The target is a UPF0033 domain-containing protein from Asticcacaulis.

Target sequence: MTNLTKYIVDARGHRCPVPTLRLRKRLEETSQGTVVILWVDDPMAKVDVPHFCNKNNYIITSFNFEGDFMTFAVTRSGAD

Starting nanobody, numbered sequentially along the chain: QVQLQESGGGLVQSGGSLRLSCAASRNDFKFLFMGWYRQAPGNQRELVASIGSKRNKFYVDSVKGRFTISRDIAENTVYLQMNSLNPEDTAVYYCKGLGIYGLDLEQYWGKGTQVTVSS

All structures and binding effects described here are computed predictions that experiments would have to confirm.

Mutating the binder's Arg55 to Leu, in CDR2, renders it neither more nor less potent in predicted binding. The arginine only grazes target Asp80, and the leucine finds no lasting partner, so there seems to be little to gain or lose. The starting design remains the current lead.

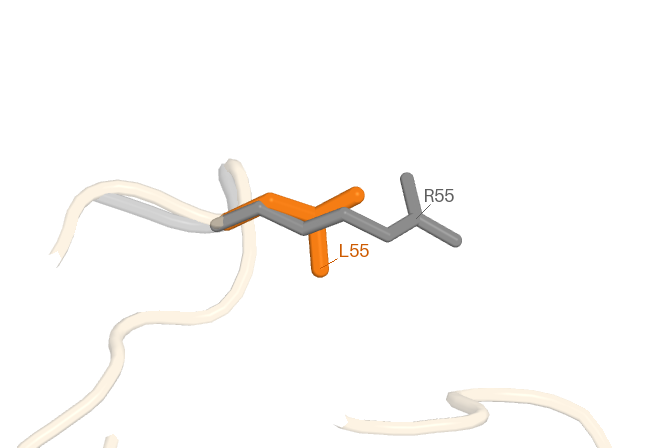
Arg55 to Leu, with the old side chain gray and the new one orange; target residues, blue in close-ups, are too distant to appear here. Each close-up shows one of several predicted models, with close polar atoms joined by dashes; the text goes by what most predictions agree on, which may be fewer bonds.

The next variant changes Asn56 to Arg in CDR2 and is predicted to bind more weakly than the current lead. Both side chains rest against target Ile59, but only asparagine hydrogen-bonds to the backbone of target Asn57. Its short amide probably has the right reach for that bond, and Asn56 stays.

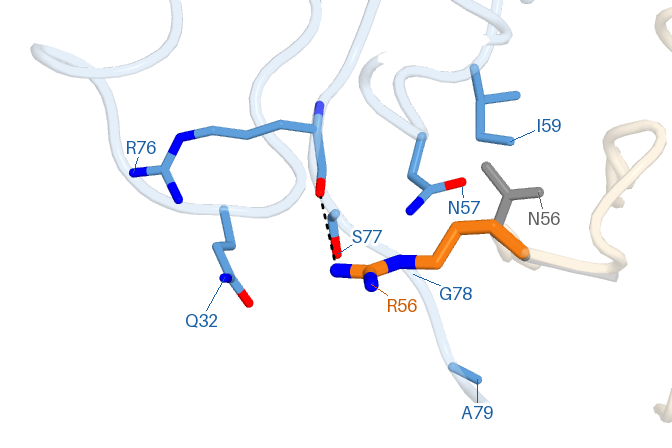
Asn56 to Arg, near target Asn57, Ile59 and Ser77.

Once Phe33 to Met is introduced in CDR1, the nanobody becomes a weaker binder in the model. The ring lies against target Cys53, Ile59 and Ile60, whereas methionine only brushes the isoleucines. Binder Lys54 also loses its hydrogen bond to the backbone of target Lys55. A flexible chain seems to cover this hydrophobic patch less well than a broad ring, and Phe33 is kept.

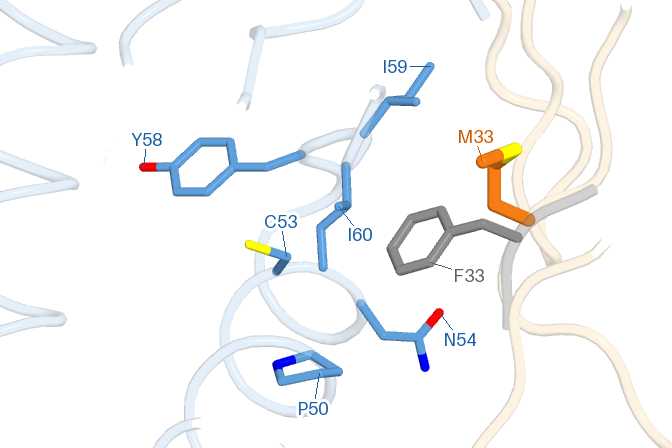
Phe33 to Met, with target Cys53, Ile59 and Ile60.

Leu105 to Ile, in CDR3, leaves the binder's predicted potency about the same. Either isomer sits against target Lys46, Pro50, Phe63 and Phe72, suggesting that this patch accepts both shapes. Binder Asp104 gains packing against target Lys46, while binder Leu98 loses it against target Ile60. The current lead is unchanged.

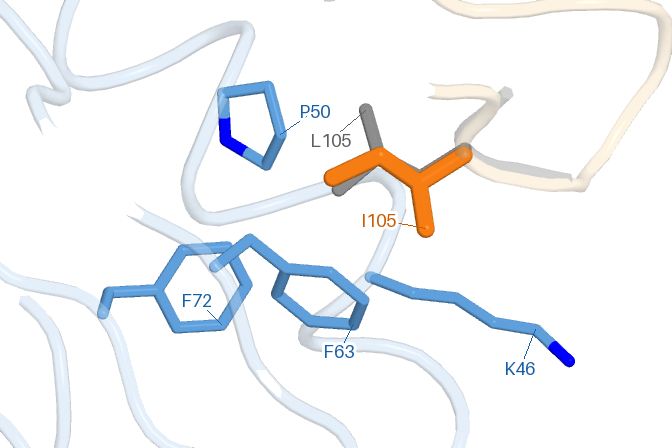
Leu105 to Ile, with target Lys46, Pro50, Phe63 and Phe72.

A variant pairing Lys54 to Asn in CDR2 with Gln107 to Tyr in CDR3 is expected to bind far more weakly than the current lead. Beforehand, Lys54 hydrogen-bonds to the backbone of target Lys55, and Gln107 leans on target Phe63. The variant cannot be placed reliably on the target, so its contacts are unknown and neither mutation can be singled out. Both are dropped.

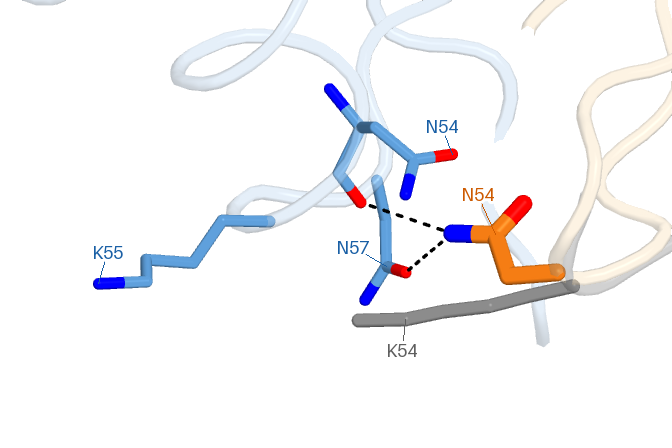
Lys54 to Asn, with target Asn54, Lys55 and Asn57.

Once Leu32 to Thr in CDR1 and Lys57 to Tyr in CDR2 are introduced, predicted binding becomes weaker. Threonine keeps the leucine's contact with target Asn54 but gives up target Pro50. Where Lys57 only skims the surface, tyrosine lies along target Gly78, Ala79 and Asp80, with hydrogen bonds to the backbone at Gly78 and Asp80. Contacts with a possibly mobile chain end may be worth little, though the two effects cannot be separated. Neither mutation is kept.

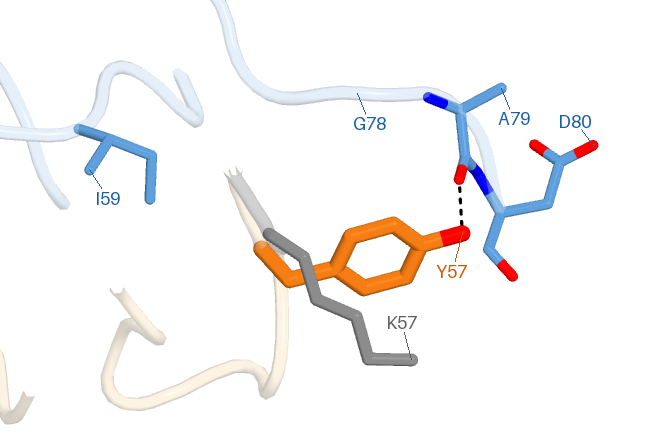
Lys57 to Tyr, with target Ile59, Gly78, Ala79 and Asp80.

Phe58 to Tyr in CDR2, together with Gln107 to Ile, renders the binder less potent in the prediction. Tyrosine retains the ring's contacts with target Gly33, Thr61 and Thr75 and adds Ile59, while Ile107 still meets target Phe63. However, binder Leu98 parts from target Ile60, and binder Leu105 from target Phe72. Looser CDR3 packing may explain the decline, and the pair is set aside.

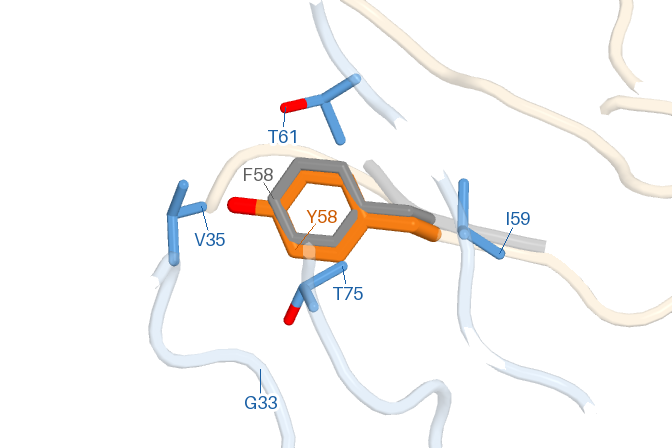
Phe58 to Tyr, with target Gly33, Ile59, Thr61 and Thr75.

Phe58 to Leu is evaluated next, and this binder is computed to bind about as strongly as the current lead. Leucine gives up target Gly33 and Thr61, keeps Thr75 and picks up Ile59, while binder Lys57 gains a salt bridge to target Asp80. The aromatic ring appears dispensable, but the current lead stays as it is.

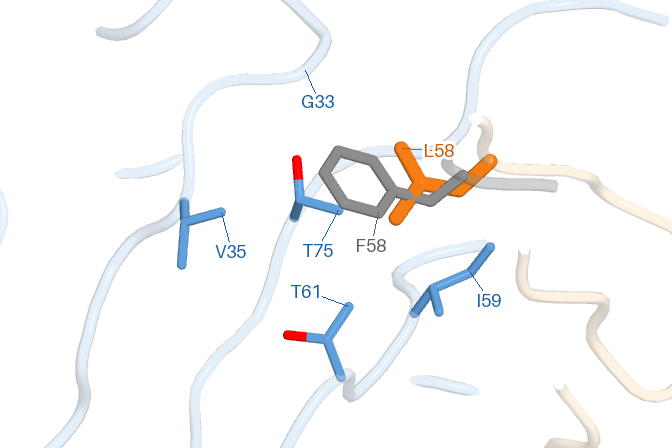
Phe58 to Leu, with target Gly33, Ile59, Thr61 and Thr75.

Once Leu98 to Ile and Leu105 to Ile are introduced in CDR3, the nanobody becomes a tighter binder in the model. Position 98 extends its contact from target Ile60 to Thr61 and Phe63, while position 105 keeps the same partners. Binder Lys96 gains hydrogen bonds to target Ser62 and the backbone of target Thr61, although binder Leu32 loses its packing against target Asn54.

Because Leu105 to Ile alone changes little, the gain probably comes from Ile98 or from the combination. Isoleucine branches closer to the backbone than leucine, which may seat the loop better against the target strand. This variant becomes the current lead.

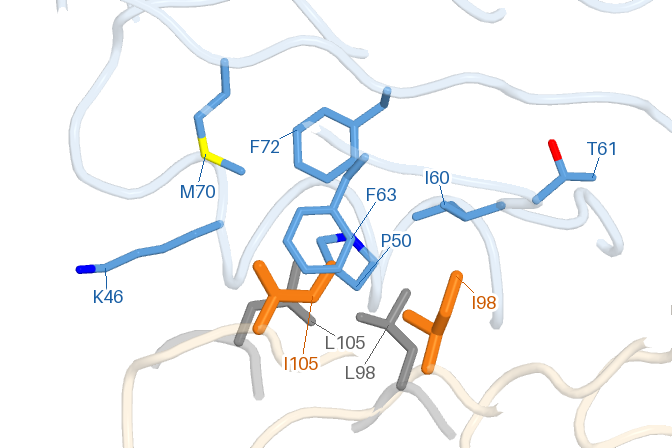
Leu98 to Ile and Leu105 to Ile, with target Pro50, Ile60, Thr61 and Phe63.

Phe33 to Leu combined with Lys57 to Tyr renders the binder far less potent in predicted binding. In the current lead, Phe33 covers target Cys53, Asn54, Ile59 and Ile60, while Lys57 makes only glancing contact. No dependable bound arrangement emerges for the variant, and it is discarded. A cost for losing the ring would fit the methionine result, but the tyrosine may also contribute.

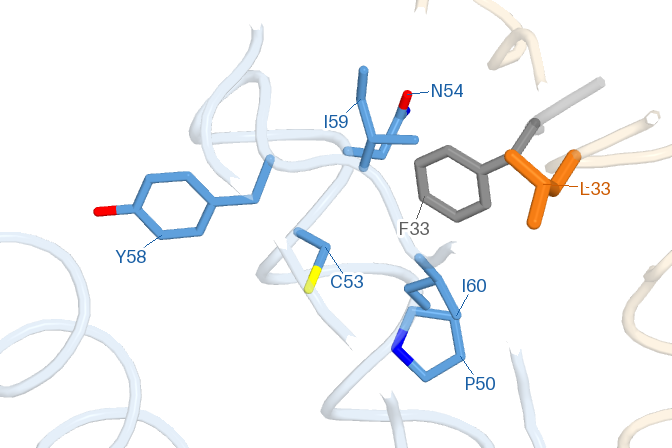
Phe33 to Leu, with target Cys53, Asn54, Ile59 and Ile60.

The next variant carries Phe58 to Ala and is predicted to bind more strongly than the current lead. The ring presses against target Gly33 and Thr75, whereas alanine only lightly touches that area. Neighbouring binder Tyr59 gains a backbone hydrogen bond to target Gln32, though binder Ile105 loses its packing against target Lys46. Removing bulk may let this stretch of backbone settle against the target, with leucine perhaps still too large to allow it. Ala58 joins both isoleucines in the current lead.

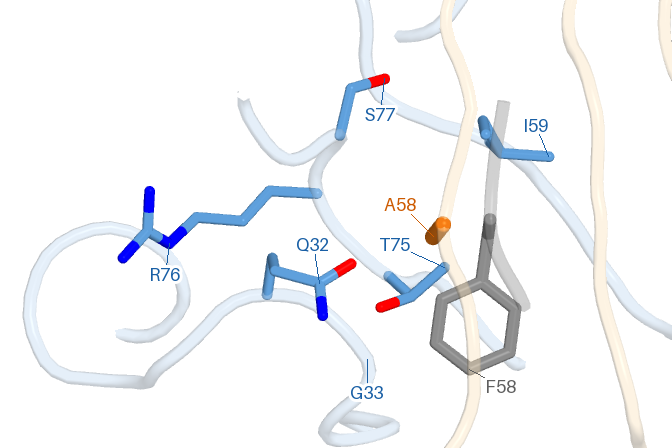
Phe58 to Ala, with target Gln32, Gly33, Ile59 and Thr75.

Once Phe33 to Tyr and Asn56 to Arg are introduced, predicted binding becomes far weaker. In the current lead, Phe33 occupies its hydrophobic patch, and Asn56 hydrogen-bonds to target Ser77 and the backbone of target Asn57. The variant's placement is too uncertain to show what replaces these contacts. Arg56 is unfavorable by itself in the starting design, but the tyrosine's share is unknown. Neither is carried forward.

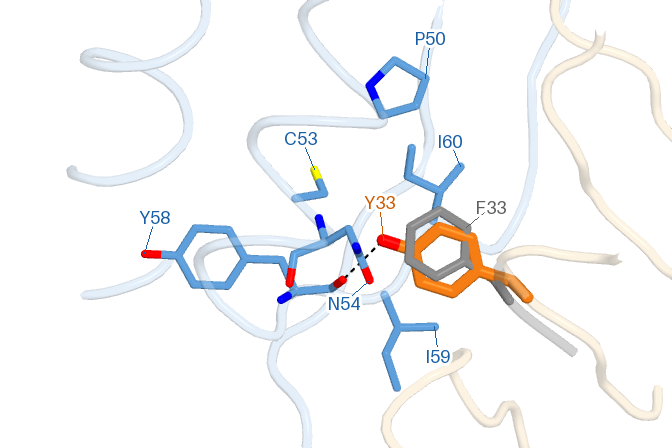
Phe33 to Tyr, with target Pro50, Cys53, Asn54 and Ile59.

Gly52 to Asn in CDR2, with Tyr101 to Ala in CDR3, renders the binder far less potent in the model. Position 101 has no persistent target contact in either form. Gly52 just reaches target Ile59, and asparagine adds only faint contacts with target Asn54 and Asn57. Although binder Leu32 gains packing against target Pro50 and Asn54, binder Asn56 and Tyr59 lose their hydrogen bonds to the target. This suggests a disturbed CDR2, and the variant is dropped.

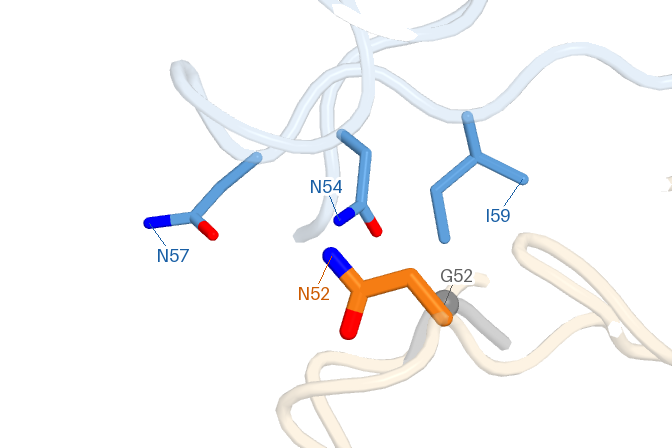
Gly52 to Asn, with target Asn54, Asn57 and Ile59.

Evaluated alone, Gly52 to Asn gives a binder expected to bind far more weakly than the current lead, so a large loss does not require the change at 101. The asparagine again makes only slight contacts. Binder Ser50 comes away from target Ile59, and binder Asn56 loses its bonds to target Asn57 and Ser77. Glycine is retained, and its small size or backbone freedom probably lets the loop position Asn56.

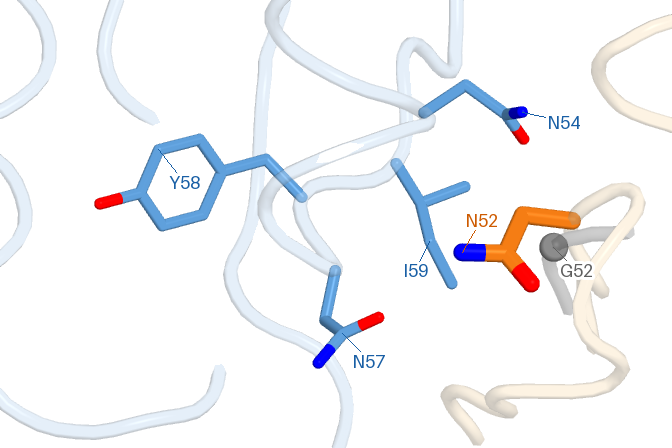
Gly52 to Asn, with target Asn54, Asn57, Tyr58 and Ile59.

Once Asn56 to Tyr is introduced, the nanobody becomes a far weaker binder by prediction. Tyrosine still lies against target Asn57 and Ser77 but hydrogen-bonds to neither. Binder Ser50 and Tyr59 also lose their holds on target Ile59 and Gln32, respectively, while binder Leu32 gains target Pro50. As with arginine, bulk appears to be a poor substitute for a well-placed amide, and Asn56 stays.

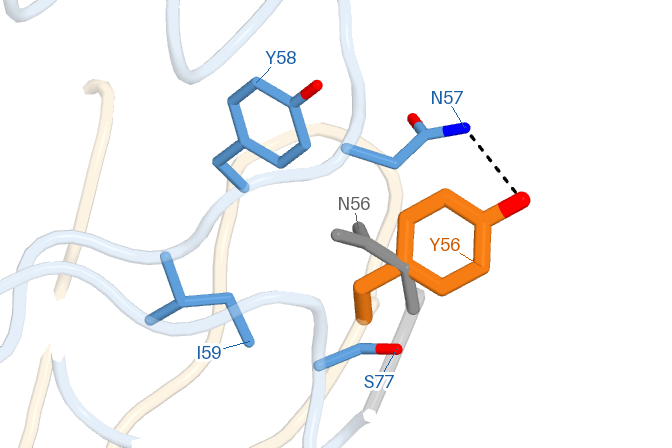
Asn56 to Tyr, with target Asn57, Tyr58, Ile59 and Ser77.

Phe33 to Tyr together with Gly52 to Asn renders the binder less potent in computed binding. Tyr33 loses contact with target Cys53 but hydrogen-bonds to the backbone of target Pro50 and Asn54, and Asn52 settles against target Ile59. Binder Lys54 gains a bond to the backbone of target Asn54, and binder Ile98 gains packing against target Phe63. These additions may explain why the loss is smaller than with Asn52 alone, but the binder again lacks its Ser50 contact and Asn56 hydrogen bonds. The current lead stands.

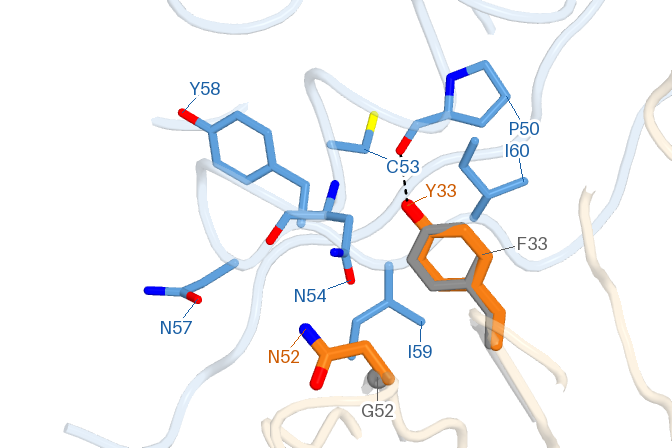
Phe33 to Tyr and Gly52 to Asn, with target Pro50, Asn54, Ile59 and Ile60.

A variant with Glu106 to Arg, in CDR3, is predicted to bind about as strongly as the current lead. Glutamate only skims target Phe63, and arginine has no stable partner, so charge seems to matter little here. Binder Tyr59 loses its bond to target Gln32 without evident cost, a caution against crediting the Ala58 gain to that bond alone. The mutation is not adopted.

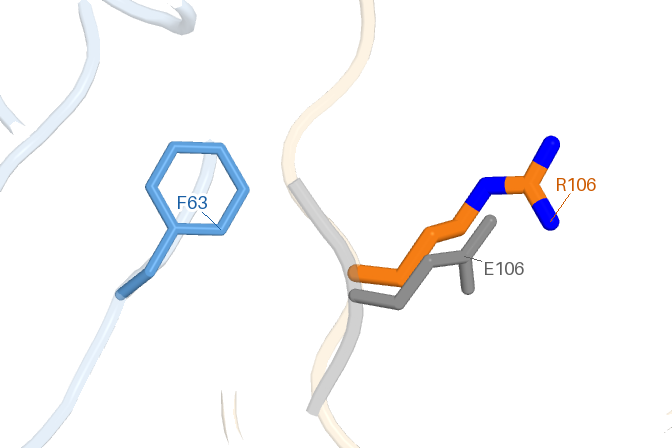
Glu106 to Arg, with target Phe63.

Once Phe31 to Ile in CDR1 and Leu103 to Gly in CDR3 are introduced, modelled binding becomes far weaker. Position 31 has no lasting target contact in either form, and glycine removes only light contact with target Lys46 and Val47, so the direct contacts do not explain the drop. Elsewhere, binder Ile98 and Ile105 gain packing, but binder Ser50 loses target Ile59 and binder Asn56 loses target Asn57. One or both replaced residues may support the shape of the loops. Neither mutation is kept.

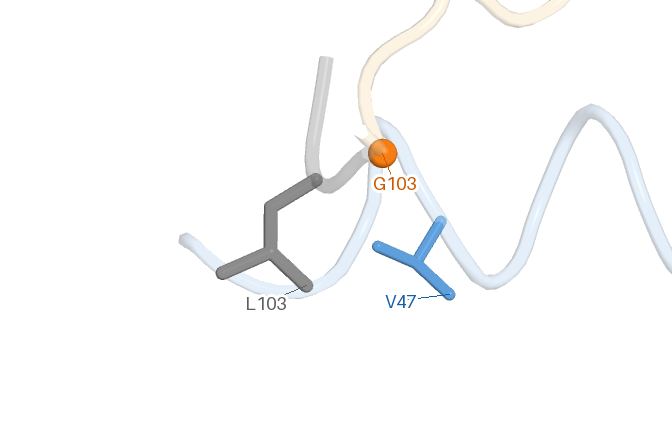
Leu103 to Gly, with target Val47.

The best design overall carries Phe58 to Ala, Leu98 to Ile and Leu105 to Ile. It is predicted to bind more tightly than the starting nanobody, and its interface is modelled with moderate confidence.

Final sequence: QVQLQESGGGLVQSGGSLRLSCAASRNDFKFLFMGWYRQAPGNQRELVASIGSKRNKAYVDSVKGRFTISRDIAENTVYLQMNSLNPEDTAVYYCKGIGIYGLDIEQYWGKGTQVTVSS

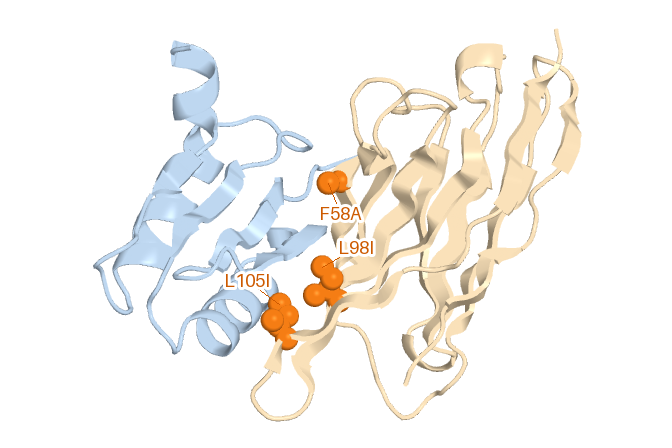
The whole final complex, with the target pale blue, the binder pale orange and the side chains that differ from the start as orange spheres.

The predictions favor a binder that lays hydrophobic side chains across the target's helix around Pro50 and its strand from Ile59 to Phe63. On the binder, that means phenylalanine at 33, isoleucine at 98 and a branched aliphatic residue at 105, with Ile100 and framework Leu47 adding coverage. Polar contacts accompany this packing: binder Tyr37, Lys96 and Gln107 hydrogen-bond to the strand's backbone, binder Ser53 and Lys54 bond to the helix, and binder Asp104 pairs with target Lys46. None of these polar positions is tested individually.

In the binder's CDR2, the predictions favor glycine at 52, alanine at 58 and asparagine at 56, where it can bond to target Asn57 and Ser77. Binder positions 55 and 106 appear tolerant of the changes tried. The changes to avoid are added bulk at 52 or 56, loss of the ring at 33, and trimming Phe31 and Leu103 together, even though they hardly meet the target. Across these variants, extra contacts do not make up for losing the hydrogen bonding of binder Asn56 in predicted affinity.